# Redesigning an antibody against a four-helix bundle

The target was a bacterial four-helix bundle protein.

Target sequence: MNQNQKSYVFTDLIVWQKAHKLTLIVYSITQSLPHEEIYSLTSQFRRSAISVPANIAEGFRRKGKFDKLKFLNYAQGSLEETRYYAILSKDLGYVDFNMLDLLSESITEVSFLLNSYSSTIAKNDYKSSSNFS

Starting antibody Fv, numbered sequentially along each chain: VH: QVQLVQSGAEVKKPGSSVKVSCKASGGSINHHLVSWVRQAPGQGLEYLGEVLPIVDITNYNKKFKGRVTITADKSTSTAYMELSSLRSEDTAVYYCARLTLVYRRGKKPFDYWGQGTMVTVSS VL: DVVMTQSPLSLPVTLGQPASISCRSSQSFSNSDELSSINWFQQRPGQSPRRLIYKLSKRASGVPDRFSGSGSGTDFTLKISRVEAEDVGVYYCMQSLKRQQTFGQGTKLEIK

Structure prediction before any mutation:
């Protein structure tokens, strides 16, 4: 066996690893953005990207399955915000379609993994629909 | 200021593999796309693939059917391109390039190219 | 794959005269965002390639203003208003709309 009930850390989660990689891509892009964006696109893009793995990590340590799903939902929200900044970066002419595709592929992979991880948690613990979806 | 230095020329037999290195000095490749392009004698440029070293994400030209492997060593700021199952038509100069990732208004892009590595495949 | 087809493949030009190189794509580039994926490269004899034109019509660093790019749909053009001796080399169009980037086969520019 079997099921992993031993202590392991959030860095073992594939969804976290992919979200962390996405954050690194965003830093690679934003470090080259012009100075005028420091307090706008640069800060917003980084903040939303960081929030994805940060919320995954926080949900990992929450005791209730309901709380875990709430933080994973926050991660999904931050991920969509990150998708917007990727699109905006393209539309402002900062990145080309090749870079937007790379970002989009990474974001889509994280979204898929977030959905899969959330579904697994919901099936094991969350049975009531009284408070949420 | 950034300079890409490639490994030296190689002579290879058909069926073998070659691994060309591309090391950055005066700057890093870790946060930039590094592309590999080849040029057979008297022929044009052909894209092989690319890597973003910080996250080790790659893309390959499907024409090569998995014969190309592109990797990077972040600690040495070095990219590698390995081509397997060599044939005589793989005889070419192989270039690495660090291409502009972000375009800025009022700034013109400047790409950095390695000097090229001649790979000769002969029996 | 997007195929980029150049013509002519060989272009002898008298010094000081204009030159024009055509590039045709197998797929249409239907708006300004997609057109921004069209690039031109120059390779002088014995040198590594360099980017000449990016985003269809913008000159890269160090590129003189006698070079211009244009086009729409499937048809793209690089023009040199007055060819100089230093312009000898091979010119490639390239598309980066798809992650599988593709080059034209090249146009060799020579001085007559």
């Amino acid at each position: 066996m079997n099921q992993n009930q031993k202590s392991y850390v959030f860095t073992d989660l594939i969804v976290w690893q992919k979200a962390h990689k996405l954050t690194l891509i965003v830093y690679s892009i934003t470090q080259s953005l012009p100075h005028e964006e420091i307090y706008s696109l640069t800060s917003q893009f980084r903040r939303s990207a960081i929030s994805v793995p940060a919320n995954i990590a926080e949900g990992f340590r929450r005791k209730g399955k309901f709380d875990k799903l709430k933080f994973l939902n926050y991660a999904q929200g931050s991920l969509e915000e990150t998708r917007y900044y990727a699109i905006l970066s393209k539309d402002l002419g900062y990145v080309d379609f090749n870079m937007l595709d790379l970002l989009s592929e990474s974001i889509t992979e994280v979204s898929f993994l977030l959905n899969s991880y959330s579904s697994t948690i919901a099936k094991n613990d969350y049975k009531s629909s009284s408070n949420f979806s | 200021q950034v300079q890409l230095v490639q490994s030296g020329a190689e002579v290879k037999k058909p069926g073998s593999s070659v691994k060309v290195s591309c090391k950055a000095s005066g700057g890093s490749i870790n946060h930039h796309l590094v592309s590999w392009v080849r040029q057979a004698p008297g022929q044009g440029l052909e894209y092989l693939g690319e890597v973003l070293p910080i996250v080790d994400i790659t893309n390959y030209n499907k024409k090569f059917k998995g014969r190309v492997t592109i990797t990077a060593d972040k600690s040495t700021s070095t990219a590698y391109m390995e081509l397997s199952s060599l044939r005589s038509e793989d005889t070419a100069v192989y270039y690495c390039a660090r291409l502009t990732l972000v375009y800025r208004r009022g700034k013109k892009p400047f790409d950095y190219w390695g000097q090229g590595t001649m790979v000769t495949v002969s029996s | 794959d997007v195929v980029m087809t150049q013509s002519p493949l060989s272009l002898p030009v008298t010094l000081g005269q204009p030159a024009s190189i055509s590039c045709r794509s197998s797929q249409s580039f239907s708006n300004s965002d997609e057109l921004s994926s069209i690039n031109w490269f120059q390779q002088r004899p014995g040198q590594s390639p360099r980017r000449l034109i990016y985003k269809l019509s913008k000159r890269a660093s160090g590129v003189p203003d006698r070079f211009s790019g244009s086009g729409s749909g499937t048809d793209f053009t690089l023009k040199i208003s007055r060819v100089e001796a230093e312009d000898v080399g091979v010119y490639y169009c390239m598309q980066s709309l798809k992650r599988q980037q593709t080059f034209g086969q090249g146009t060799k520019l020579e001085i007559k």

All structures and binding effects described here were predicted, not measured.

## Design 1

The starting antibody, the first working design, received methionine in place of heavy Tyr103 and asparagine in place of light Arg99. The tyrosine had touched target Tyr94 and Asp96; the arginine had lain against target Asn98, Asp101 and Leu102 and formed a salt bridge with Glu105.

The result was predicted to bind worse. Asparagine hydrogen-bonded to target Asn98, but the salt bridge disappeared, as did a backbone hydrogen bond to target Tyr94. Either loss could have been responsible.

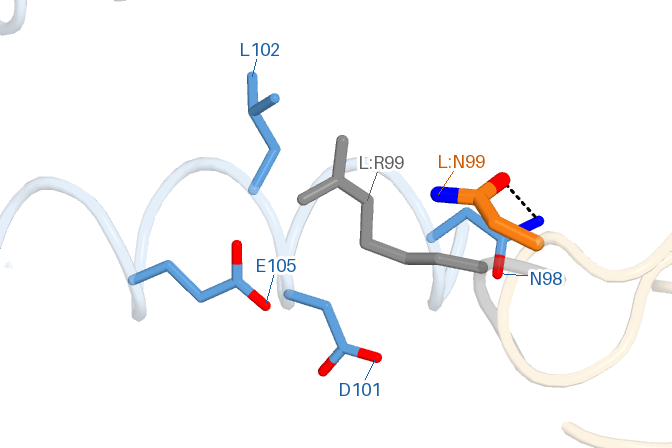
Asparagine (orange) in place of light Arg99 (gray), with target Asn98, Asp101, Leu102 and Glu105 (blue). In every panel, a dashed line is a polar contact in that particular model; the text follows the consensus of the predictions, so the two can differ.

## Design 2

Valine went in place of heavy Leu101, which had contacted target Ser28, Ile29 and Met99, and tyrosine in place of light Arg99, the partner of target Glu105.

This design underperformed badly in silico. Valine gained a backbone hydrogen bond to target Asp96 but left Ser28 and Ile29. Tyrosine offered target Glu105 a hydrogen bond, perhaps a poor exchange for a complementary charge.

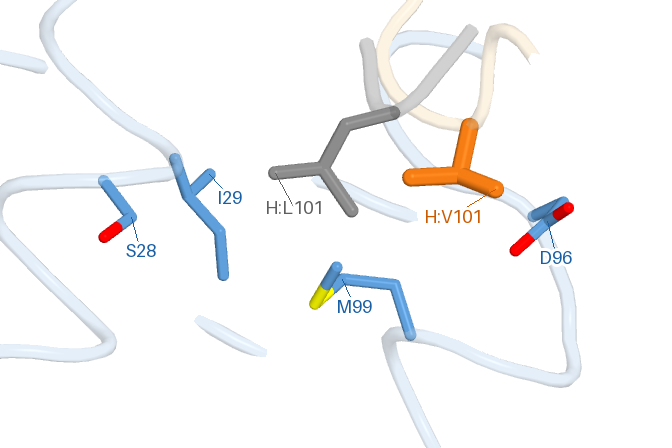
Valine in place of heavy Leu101, with target Ser28, Ile29, Asp96 and Met99.

## Design 3

CDR-H3 took leucine in place of heavy Val102 and glycine in place of heavy Tyr103. The valine had nestled among target Ile29, Ser32, Leu33 and Tyr94, the tyrosine against Tyr94 and Asp96.

A weaker binder was expected. Leucine only grazed target Ser32 and Tyr94, while glycine kept just the backbone hydrogen bond, suggesting that packing mattered alongside that bond.

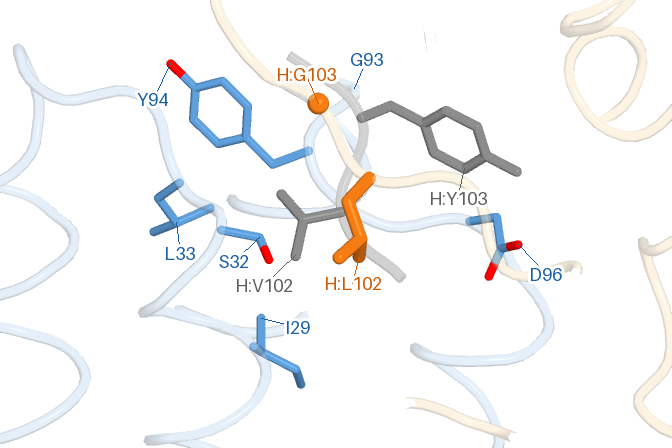
Leucine and glycine in place of heavy Val102 and Tyr103, with target Ile29, Ser32, Tyr94 and Asp96.

## Design 4

Phenylalanine was put in place of light Asp33, and aspartate in place of light Glu34. Both original residues had touched target Phe97, and the first had paired with target Lys90 despite the like charge of nearby Asp91.

By the score, this was far inferior. Phenylalanine rested on target Lys90 without a salt bridge, and the shorter aspartate scarcely reached Phe97. These losses probably outweighed any relief of repulsion.

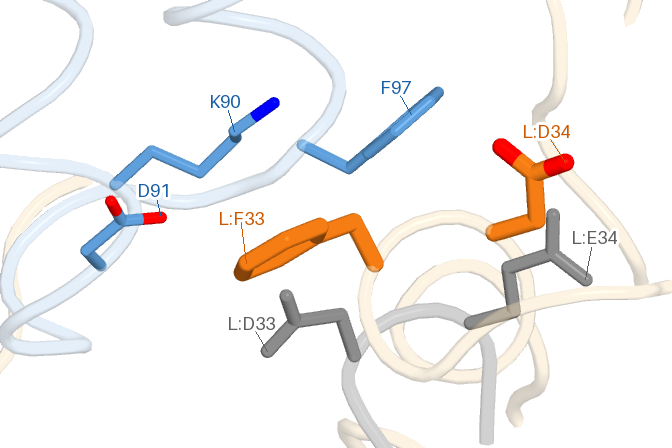
Phenylalanine and aspartate in place of light Asp33 and Glu34, with target Lys90, Asp91 and Phe97.

## Design 5

The substitutions were alanine in place of heavy Val102, beside target Ile29, Ser32, Leu33 and Tyr94, and glycine in place of heavy Arg105, which had no lasting contact.

Predicted binding worsened. Both new residues merely brushed the target. Alanine was probably too small to fill the valine's site, and glycine may have loosened the loop.

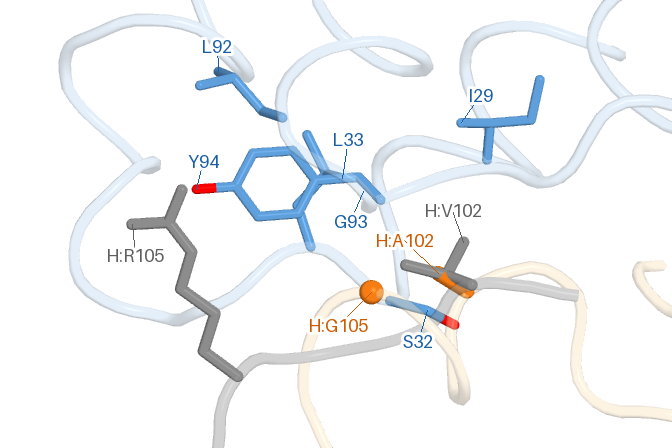
Alanine and glycine in place of heavy Val102 and Arg105, with target Ile29, Ser32, Leu33 and Tyr94.

## Design 6

Threonine went in place of heavy Ile57, which had touched target Leu102, and histidine in place of heavy Leu101, which had touched target Ser28, Ile29 and Met99.

The pair outperformed the starting antibody in silico, and both entered the working design. Threonine retained its contact. Histidine lay against target Asp96, Asn98 and Met99, hydrogen-bonding to Asp96 through backbone and side chain alike. Valine had also made the backbone bond in design 2, so the polar ring was a plausible advantage, although neither substitution was tested alone.

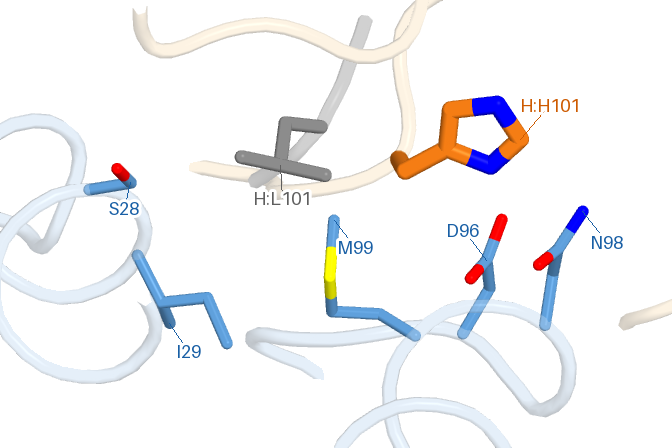
Histidine in place of heavy Leu101, with target Ser28, Ile29, Asp96, Asn98 and Met99.

## Design 7

Next came aspartate in place of heavy Tyr103, whose backbone had bonded to target Tyr94, and proline in place of light Arg99, which had engaged target Asn98, Asp101, Leu102 and Glu105.

This was expected to be a much weaker binder. Aspartate preserved the backbone bond, but proline made no sustained contact. Losing the arginine's interactions was a likely cause, possibly compounded by negative charge near target Asp96.

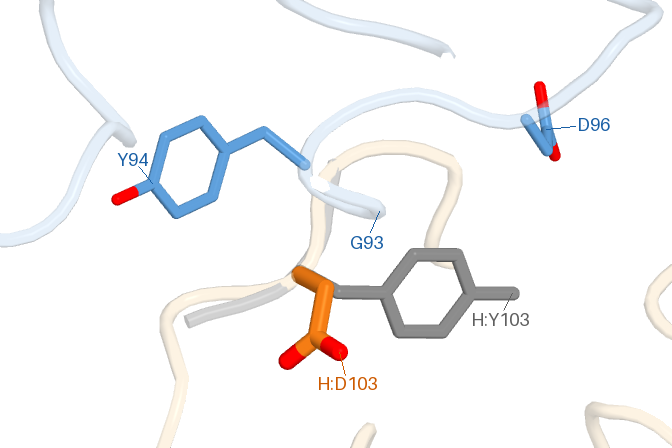
Aspartate in place of heavy Tyr103, with target Gly93, Tyr94 and Asp96.

## Design 8

Tryptophan stood in place of light Ser37, which had grazed target Phe97, and histidine in place of light Arg99, which had bridged to target Glu105.

The design scored far below the working design. Tryptophan covered target Val95, Asp96 and Phe97, but light Asp33 lost contact with that phenylalanine, and histidine only hydrogen-bonded to target Asp101. Added bulk apparently could not offset the missing salt bridge and packing.

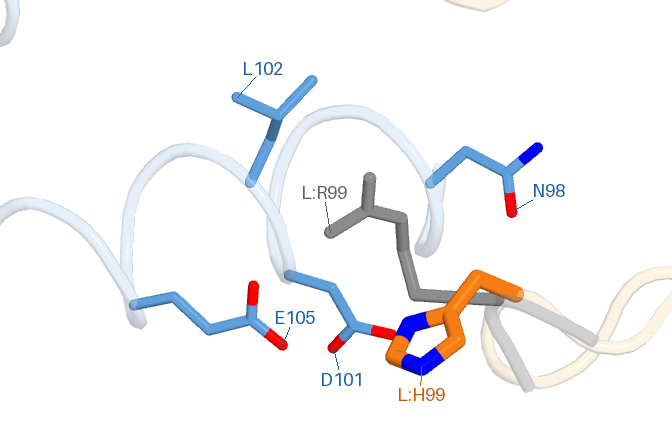
Histidine in place of light Arg99, with target Asn98, Asp101, Leu102 and Glu105.

## Design 9

This design had phenylalanine in place of light Ser36 and isoleucine in place of light Gln101. The originals had made glancing contact with target Lys90 and Asn98, respectively.

It was predicted to bind far worse. Neither new residue could be placed reliably against the target, so contacts offered no explanation.

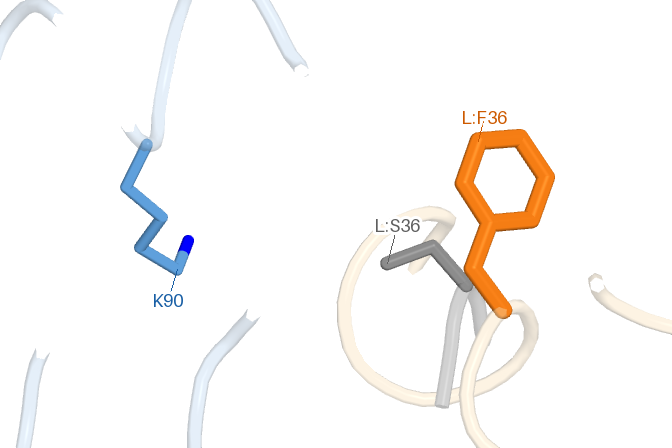
Phenylalanine in place of light Ser36, with target Lys90.

## Design 10

Asparagine was introduced in place of both heavy His31, which had hydrogen-bonded to target Ser28 and Gln31, and light Ser36, at the edge of target Lys90.

The variant underperformed in silico. Heavy Asn31 touched both target residues but bonded only to Ser28, and light Asn36 held no contact. The lost bond may have contributed, along with lost packing on target Leu24 and Ile29.

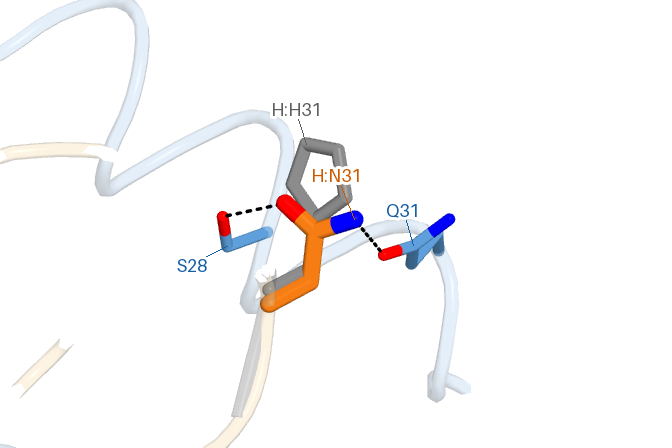
Asparagine in place of heavy His31, with target Ser28 and Gln31.

## Design 11

Tryptophan went in place of heavy Leu52, which had rested on target Ile25 and Leu102, and glycine in place of light Ser36, near target Lys90.

Much weaker binding was predicted. Tryptophan additionally reached target Ser28, Ile29 and Met99, while glycine made no stable contact. Heavy Glu50 lost its hydrogen bond to target Asn98, and heavy Ile54 left target Leu24, so the large ring may have displaced its neighbors.

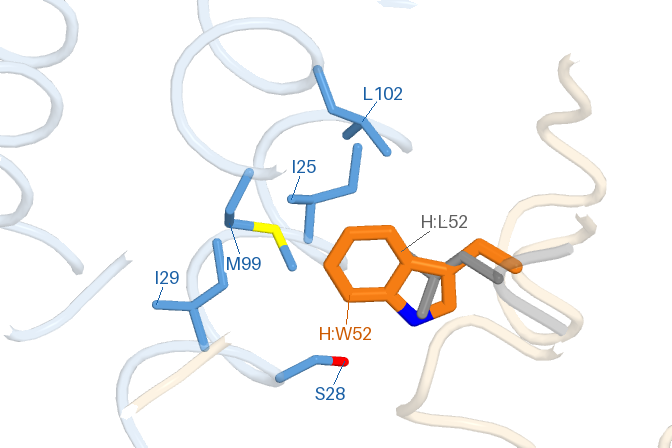
Tryptophan in place of heavy Leu52, with target Ile25, Ser28, Ile29, Met99 and Leu102.

## Design 12

Leucine in place of heavy Val102 accompanied arginine in place of light Ser96. The valine had contacted target Ile29, Ser32 and Val95; the serine had skimmed target Phe97 and Asn98.

The combination was inferior by the score. Leucine added target Met99 to its contacts, and arginine formed a salt bridge with target Asp96. However, heavy His31 lost its bond to target Gln31 and heavy Ile54 again left target Leu24, hinting that the larger residues shifted the fit.

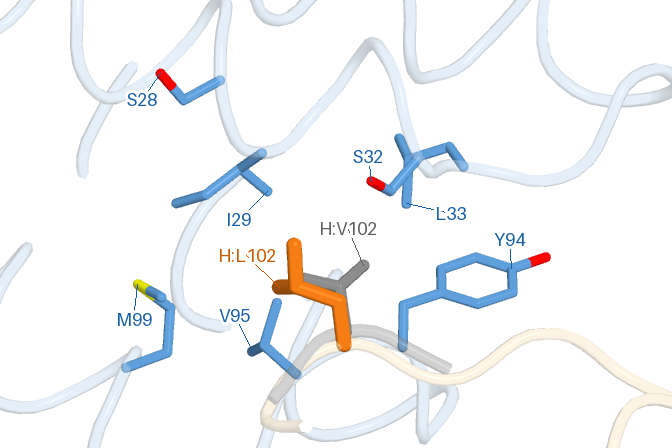
Leucine in place of heavy Val102, with target Ile29, Ser32, Val95 and Met99.

## Design 13

Proline was put in place of heavy Arg104, which had touched target Ser32 and Pro34, and phenylalanine in place of light Ala60, which had no regular target contact.

This was expected to be a stronger binder and became the working design. Proline kept the contact with target Pro34, heavy Tyr103 regained target Asp96, and phenylalanine stayed off the target. Proline might have stiffened CDR-H3 favorably, but interactions with target Gln31 and Val95 were lost, and the contacts did not settle which substitution helped.

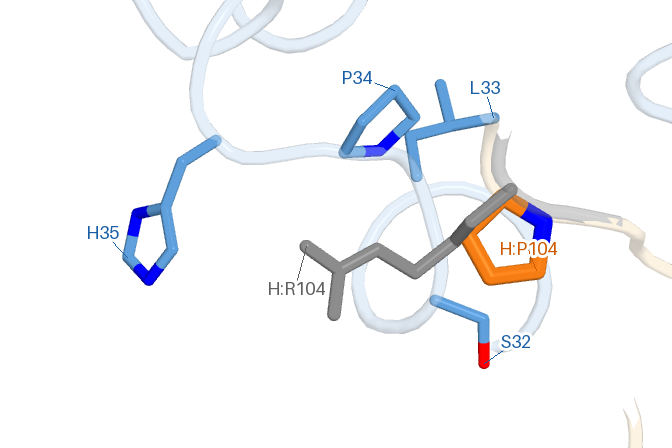
Proline in place of heavy Arg104, with target Ser32, Leu33, Pro34 and His35.

## Design 14

Glycine stood in place of heavy Leu52, which had packed against target Ile25 and Leu102, and isoleucine in place of light Ser36, which had brushed target Lys90.

The result was far inferior by the score. Neither new residue held a contact, and heavy Val55 withdrew from target Lys21 and Leu24. Removing the leucine probably undermined the surrounding hydrophobic patch.

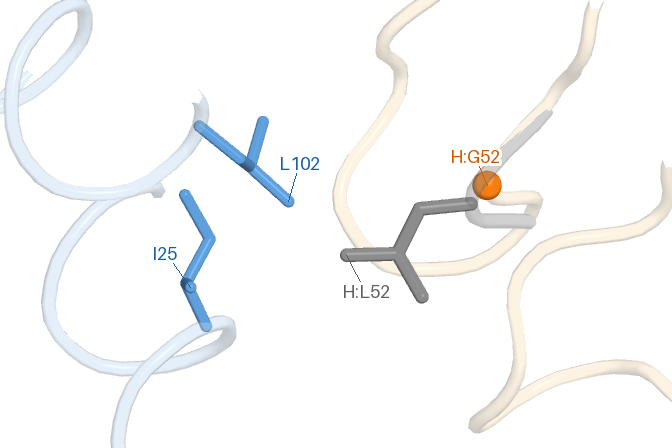
Glycine in place of heavy Leu52, with target Ile25 and Leu102.

## What the predictions favored

Design 13 was best overall and was predicted to bind far better than the starting antibody. It carried heavy Thr57, His101 and Pro104, and light Phe60.

Final sequence: VH: QVQLVQSGAEVKKPGSSVKVSCKASGGSINHHLVSWVRQAPGQGLEYLGEVLPIVDTTNYNKKFKGRVTITADKSTSTAYMELSSLRSEDTAVYYCARLTHVYPRGKKPFDYWGQGTMVTVSS VL: DVVMTQSPLSLPVTLGQPASISCRSSQSFSNSDELSSINWFQQRPGQSPRRLIYKLSKRFSGVPDRFSGSGSGTDFTLKISRVEAEDVGVYYCMQSLKRQQTFGQGTKLEIK

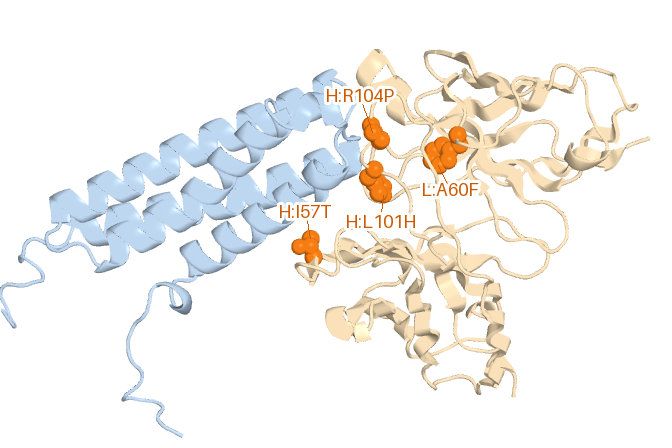
The final complex, with the target pale blue, the antibody pale orange and substituted side chains as orange spheres.

The predictions favored moderately sized hydrophobic residues against the target's helices: heavy Leu52, Ile54 and Val55 over target Leu24, Ile25 and Leu102, and heavy Val102 against target Ile29. Along the target's Tyr94–Asp96 loop, they favored backbone pairing, with a hydrogen-bonding ring at heavy 101 and tyrosine at heavy 103, followed by proline.

Preferred polar partners were heavy His31 for target Ser28, light Asp33 for target Lys90 and light Arg99 for target Glu105. In the final model, heavy Arg105 also formed salt bridges with target Glu36 and Glu37.

Substitutions came in pairs, so individual preferences remained inferences. With that limit, the predictions argued against removing the light chain's salt bridges, enlarging or shrinking heavy Leu52 or Val102, and replacing light Ser36.